Mutating a minibinder against a bacterial DNA-formamidopyrimidine glycosylase family protein

The starting design was a 73-residue minibinder that laid its first two helices against a DNA-formamidopyrimidine glycosylase family protein from Gammaproteobacteria. All structures and changes in binding described here came from computer predictions rather than experiments.

The target sequence, possibly one domain of the protein: ETSRRGIEPYLVGHSIQYAGVRNARLRWPVSEQILTLSDRPVLSVQRRAKYLLIELENGWIIVHLGMSGSLRMLREENEDEAGKHDHVDLVISNGMILRYTDPRRFGAWLWCEDLA

The starting binder: QSEAFIRRVAEIYYKFVMEGKSRRFRRQFLAGFSNEIRREVAEVLRELMRENGVDPRDYPEAFEIVLEPRENQ

Predicted structure:
Amino acid sequence: ETSRRGIEPYLVGHSIQYAGVRNARLRWPVSEQILTLSDRPVLSVQRRAKYLLIELENGWIIVHLGMSGSLRMLREENEDEAGKHDHVDLVISNGMILRYTDPRRFGAWLWCEDLA
Amino acid sequence: QSEAFIRRVAEIYYKFVMEGKSRRFRRQFLAGFSNEIRREVAEVLRELMRENGVDPRDYPEAFEIVLEPRENQ
């Protein structure tokens, strides 16, 4: 819930320009659908148990942080260089970046067309 | 990697080139793709430009960036 509240205002109503995936070898390999995201509006951001759910018009990005993963919002203009544990950035149309950091790479970034 | 995947990546990159996205922005987009994928993307980028009436020779920086070698990731 805290992660959702710190993230939702920066995502909902804006578009993901692309997902910068520096390391696709997480708990599972990051799918091609995430690797090829472009200009996709974010409809909602929700939390279910240990997952953050990002709704797009054509599916959902499911983020599981595991025990060592974290997310933070950055401004593109003030972005620090990515470190070796910064594996995924969602670059947002409003100049913000959602950055996933995970020293152990035990988290997951998954794609699902229908959560039902 | 399939031809469809390569073409989709090239289409996204082409869009960013035509929109005038910065070198930093485009490098960040490309950062996770292997040198093999980048070479394939560059070939498709040339085809995409031709299909849209764009001369690839007018965009030498776009090819320079996509073909930058990925050494250690």

The binder's first helix ran along the target's helical residues Glu32, Leu35 and Thr36 and on to Ser38 and Asp39. Its second helix lay over the strand carrying Gln17 and Tyr18 and reached the loop residues Arg22 and Glu79. Each mutant was built on and compared with the current lead, the best design up to that point. All mutations were in the binder.

The first mutation, F5Y, added a hydroxyl to Phe5, which packed against the target's Glu32, Leu35 and Thr36. The mutant ranked lower. Tyr5 kept the other two contacts but lost Leu35, suggesting that a more polar ring suited this partly hydrophobic patch less well.

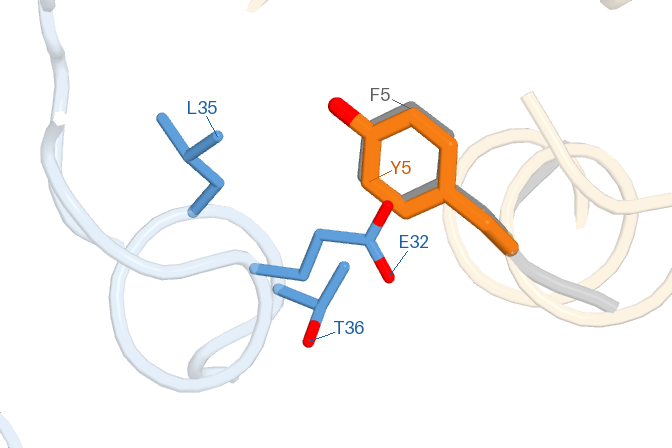
F5Y near Glu32, Leu35 and Thr36, with the old side chain in gray, the new one in orange and target residues in blue. In every panel, a dashed line is a polar contact in that particular model; only those that persist from model to model count as bonds in the text.

R8Y replaced Arg8, which rested on the target's Thr36 and lay near the like charge of its Arg40. This was predicted to be very damaging, and the model could not place the binder with confidence. Any relief of repulsion may have been outweighed by fitting a rigid ring where a flexible chain had been.

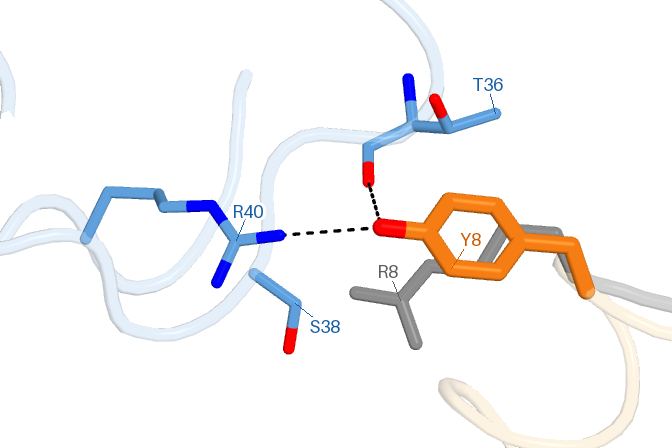
R8Y beside the target's Thr36, Ser38 and Arg40.

Q1S/F25W changed Gln1, which grazed the target's Glu32, and Phe25, which packed on Gln17 and Tyr18 and made a backbone hydrogen bond to Tyr18. The pair ranked far lower, with no reliable binding arrangement. The larger indole may have crowded the strand, although neither mutation was tested alone.

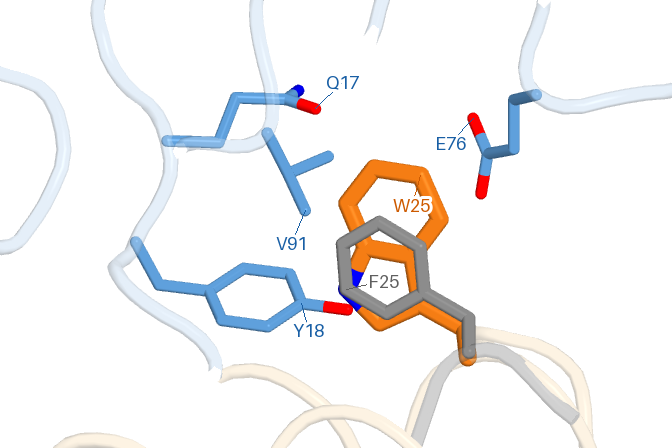
F25W with the target's Gln17, Tyr18, Glu76 and Val91.

In the second helix, Gln28 hydrogen-bonded to the target's Arg22 and Glu79. With Q28W, the design was much less likely to bind, by the model, and its placement became uncertain. Tryptophan was probably too bulky for this polar site.

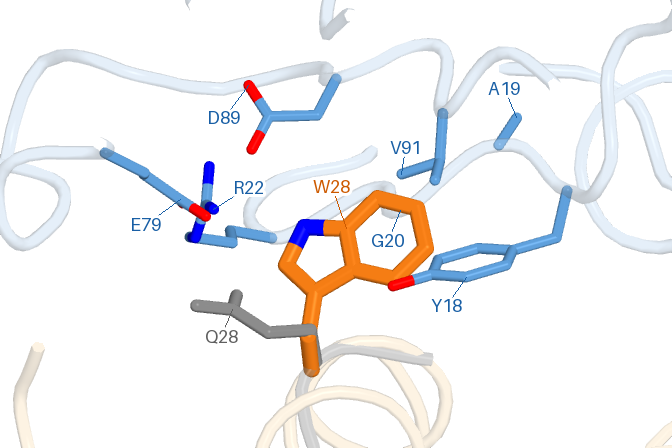
Q28W laid onto the earlier design's pose, among the target's Tyr18, Gly20, Arg22, Glu79 and Asp89.

K21E reversed the charge of Lys21, a loop residue that hydrogen-bonded to the target's Gln17. A large predicted loss followed, and no dependable pose emerged. The shorter acidic side chain may have missed Gln17 or been unwelcome near a surface already bearing several carboxylates.

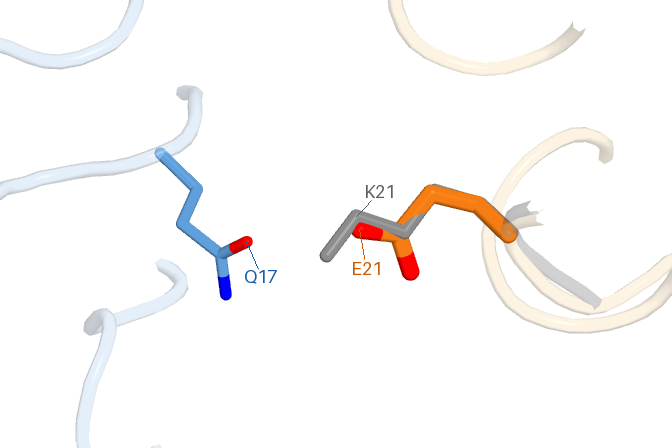
K21E laid onto the earlier design's pose, next to the target's Gln17.

I12V trimmed one carbon from Ile12, which packed on the target's Thr36 and Ser38. The mutant was predicted to bind more weakly. Val12 touched only Ser38, so it was apparently too short to span both.

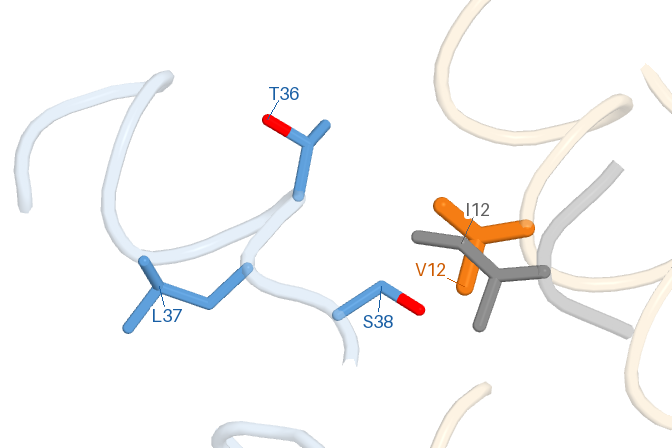
I12V against the target's Thr36, Leu37 and Ser38.

G32S gave a side chain to Gly32, which only brushed the target's Val21 and Arg22. It ranked far higher and became the current lead. Ser32 packed on Val21 and hydrogen-bonded to its backbone, while the binder's Phe25 and Arg70 lost their hydrogen bonds to Tyr18 and Arg22, respectively. A small hydroxyl seemed well suited to reaching an exposed strand backbone, and replacing glycine may also have steadied the helix.

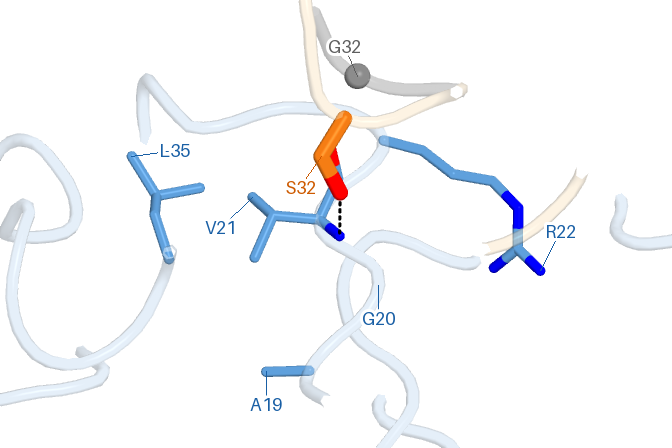
G32S alongside the target's Ala19, Gly20, Val21, Arg22 and Leu35.

F16L/F29N replaced two aromatic rings that both packed on the target's Tyr18. Predicted binding was much weaker, and the binder shifted. Leu16 still touched Tyr18, whereas Asn29 instead packed on Gly20 and hydrogen-bonded to the backbone of Ala19 and Val21. The binder's Lys15 and Lys21 lost their hydrogen bonds. The new polar contacts probably could not replace the aromatic packing, though the two mutations' effects could not be separated.

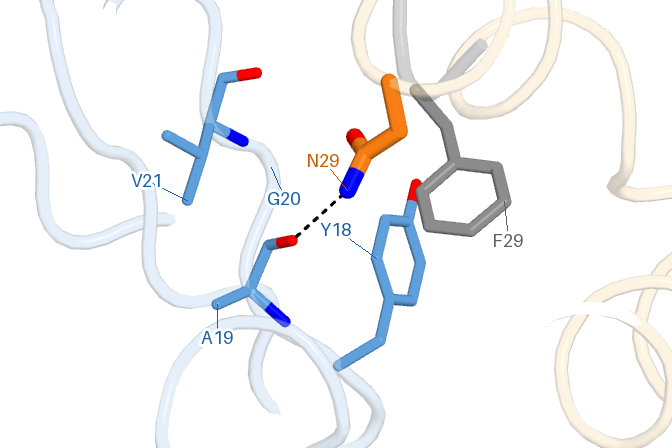
F29N with the old binder laid onto the new pose, near the target's Tyr18, Ala19, Gly20 and Val21.

The binder's Glu19 sat close to the like charge of the target's Asp39, and E19K made it positive. The mutant ranked far lower and could not be confidently positioned. The contacts did not explain this, since lysine might have attracted Asp39. One possibility was that Glu19 helped hold Lys15, a helical turn away, and that lysine repelled it instead.

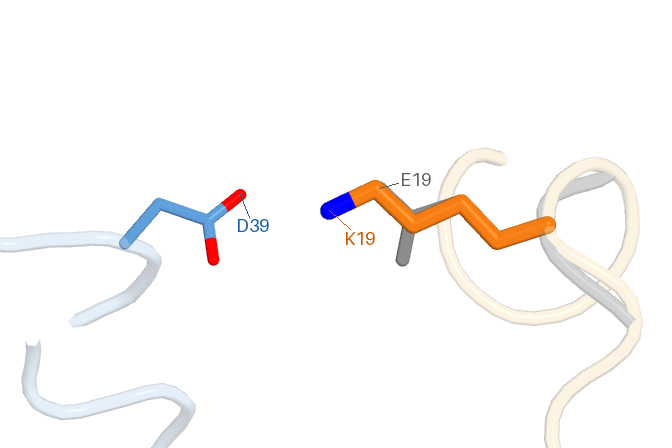
E19K laid onto the earlier design's pose, opposite the target's Asp39.

Q28H/E43I changed Gln28, which in the current lead only skimmed the target's Tyr18 and Glu79, and Glu43, a third-helix residue with no lasting target contact. The pair was predicted to be advantageous and was carried forward with G32S. His28 hydrogen-bonded to Tyr18, Arg22 and Asp89 and packed on Tyr18, Glu79 and Asp89. The binder's Phe33 also reached Leu35, while Ile43 stayed off the interface. A compact ring able to both pack and hydrogen-bond was the likelier source of the gain, but Q28H was not tested alone.

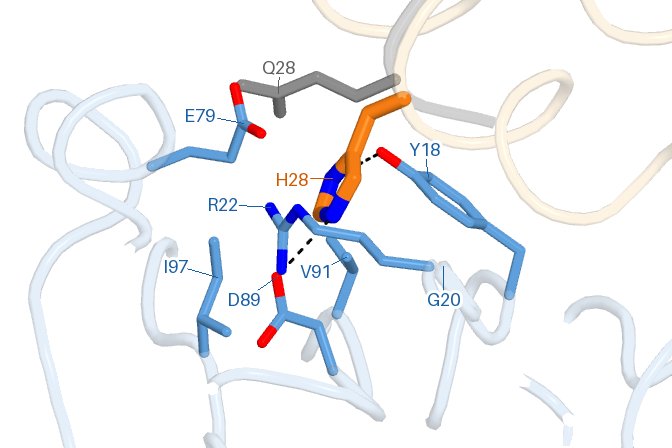
Q28H among the target's Tyr18, Gly20, Arg22, Glu79 and Asp89.

R23A shortened Arg23, a second-helix residue that made no consistent contact with the target. The change was predicted to be tolerated, leaving the current lead in place. Ala23 made no steady contact either, so the arginine had probably contributed little to the interface.

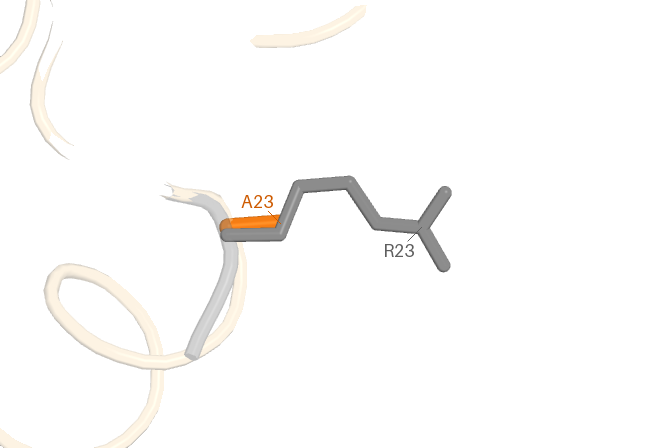
R23A, with no target residue close enough to be drawn.

A31P put proline in place of Ala31, which lightly touched the target's Val21 from the second helix. The result was a large predicted loss. Pro31 touched Val21 just as lightly, but contacts elsewhere were rearranged: the binder's Arg24 gained a salt bridge to Glu76, while Lys15 lost its bond to Ser38 and Phe25 left Gln17. Proline lacks the backbone hydrogen that a helix uses and may have distorted this one.

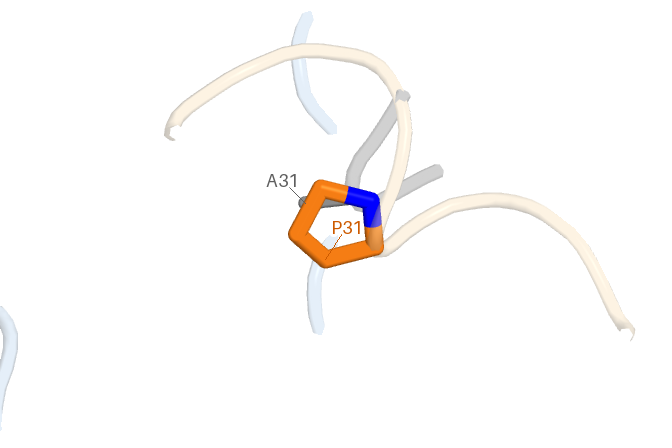
A31P, shown without target residues because none lies near enough.

Q1Y/H28M altered the lightly engaged Gln1, beside the target's Glu32, together with His28 and its bonds to Tyr18, Arg22 and Asp89. By the model, this mutant was far less likely to bind. Tyr1 had no steady partner, and Met28 made only glancing contacts. Losing the histidine's hydrogen bonds was the plausible cause, although a share for Q1Y could not be excluded.

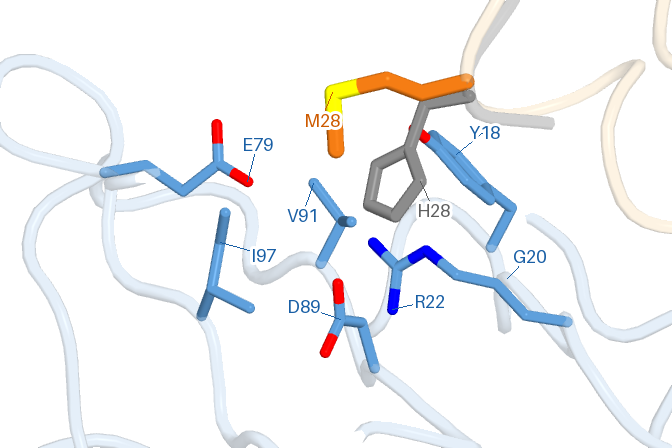
H28M among the target's Tyr18, Arg22, Glu79, Asp89 and Ile97.

F25Q put a polar side chain in place of Phe25, which packed on the target's Gln17 and Tyr18 and bonded to Tyr18 through its backbone. The mutant ranked higher and became the current lead, retaining G32S and Q28H/E43I. Gln25 hydrogen-bonded to Glu76, and neighboring Arg24 gained salt bridges to Glu76 and Glu79. Some contacts were lost, including the bond from His28 to the target's Arg22. Removing the ring may have let this end of the helix settle toward the acidic loop residues.

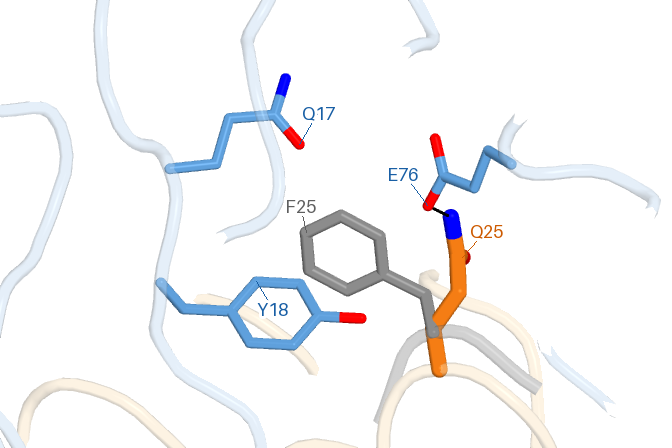
F25Q near the target's Gln17, Tyr18 and Glu76.

F29Y added a hydroxyl to Phe29, which packed on the target's Tyr18. It ranked about level with the current lead and was not kept. Tyr29 preserved the packing and hydrogen-bonded to the backbone of Leu35. That bond may only have repaid the cost of taking the hydroxyl out of water.

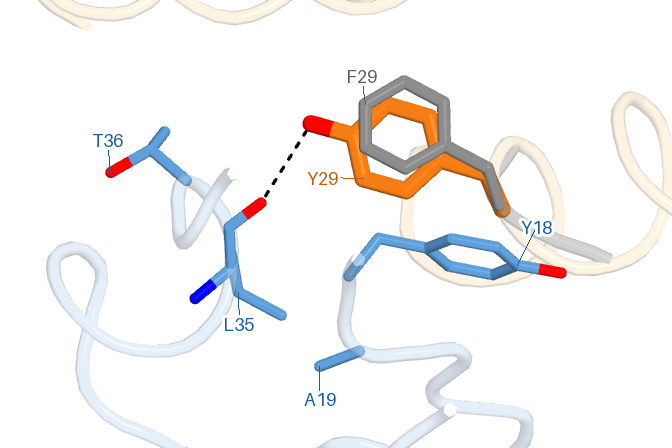
F29Y with the target's Tyr18, Ala19, Leu35 and Thr36.

H28N acted alone on His28, which now hydrogen-bonded to the target's Tyr18 and Asp89 and packed on both, as well as on Gly20 and Glu79. The mutant was predicted to bind far more weakly. Asn28 touched Tyr18 and bonded to Arg22 but no longer reached Asp89, and the binder's Arg24 lost its bridge to Glu76. Polarity alone seemed insufficient without the reach and shape of the imidazole ring.

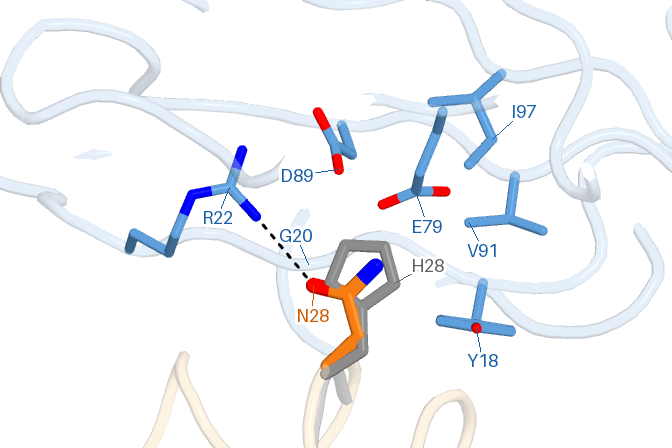
H28N among the target's Tyr18, Gly20, Arg22, Glu79 and Asp89.

I12L/Q25I changed Ile12, lying on the target's Thr36 and Ser38, and Gln25, bonded to Glu76. The ranking was essentially unchanged, and the current lead stayed. Leu12 kept both contacts, unlike the shorter valine, while Ile25 traded the hydrogen bond for packing on Tyr18. Position 25 thus appeared to accept a medium-sized side chain, polar or not, though opposing effects of the two mutations might have canceled.

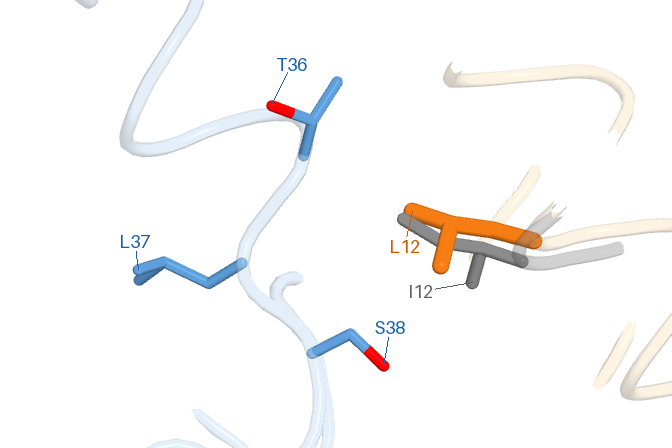
I12L against the target's Thr36, Leu37 and Ser38.

H28D/S32T changed His28, bonded to the target's Tyr18 and Asp89, and Ser32, which bonded to the backbone of Val21 through both its hydroxyl and its own backbone. The combination was predicted to be severely damaging and gave no trustworthy pose. Aspartate could have been repelled by Glu79 and Asp89, and threonine's extra methyl could have crowded the strand. Either or both may have been responsible.

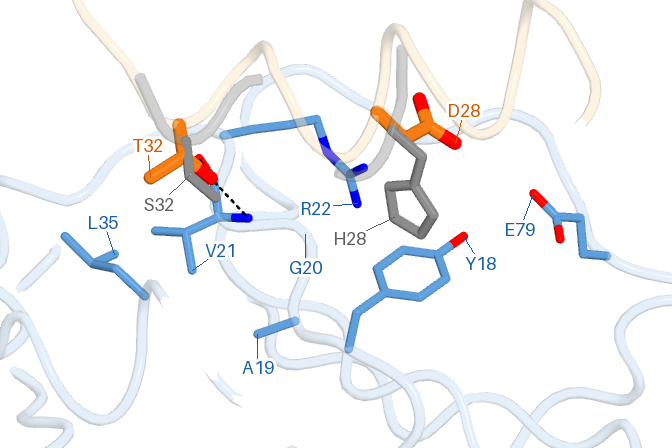
H28D/S32T with the target's Tyr18, Gly20, Val21, Arg22, Leu35 and Glu79.

K15Y replaced Lys15, which hydrogen-bonded to the target's Ser38 and formed a salt bridge with Asp39. The mutant ranked lower. Tyr15 merely grazed Asp39, suggesting that a neutral ring could not stand in for the flexible, positively charged side chain.

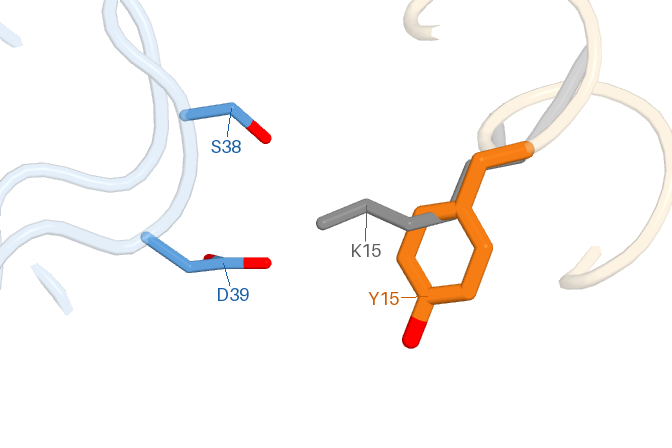
K15Y beside the target's Ser38 and Asp39.

The best design overall carried F25Q/Q28H/G32S/E43I. It ranked far higher than the starting design, and its interface was predicted with confidence.

Its sequence: QSEAFIRRVAEIYYKFVMEGKSRRQRRHFLASFSNEIRREVAIVLRELMRENGVDPRDYPEAFEIVLEPRENQ

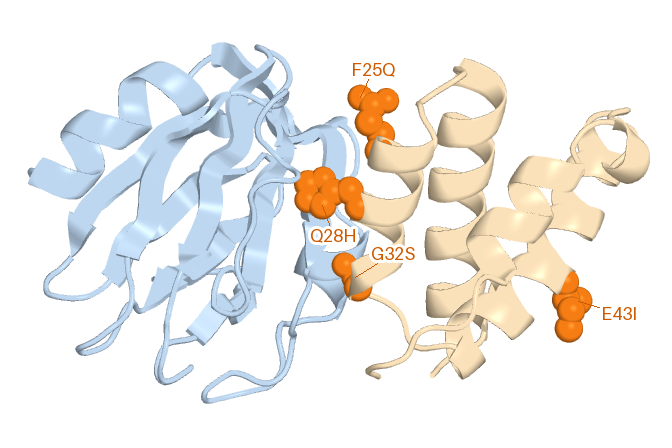
The whole final complex, with the target in pale blue, the binder in pale orange and the side chains that differ from the start as orange spheres.

On the binder's second helix, the predictions favored histidine at position 28, packing and hydrogen-bonding between the target's Tyr18 and Asp89, and serine at 32, bonding to the backbone of Val21. They favored glutamine over phenylalanine at 25, with Arg24 alongside it bridging the target's Glu76 and Glu79, although isoleucine at 25 was tolerated together with I12L. The target's Tyr18 was met by binder rings at 16 and 29, the latter accepting phenylalanine or tyrosine, while Phe33 covered Leu35.

Along the first helix, the predictions favored phenylalanine at 5 and arginine at 8 against the target's Thr36, an aliphatic side chain longer than valine at 12, and lysine at 15 for Ser38 and Asp39. They argued against charge reversal at binder positions 19 and 21, proline at 31, and tryptophan or asparagine at 28. Methionine or aspartate at 28, tryptophan at 25, threonine at 32 and removal of the rings at 16 and 29 also fared poorly, but only as parts of double mutants, leaving their individual costs uncertain.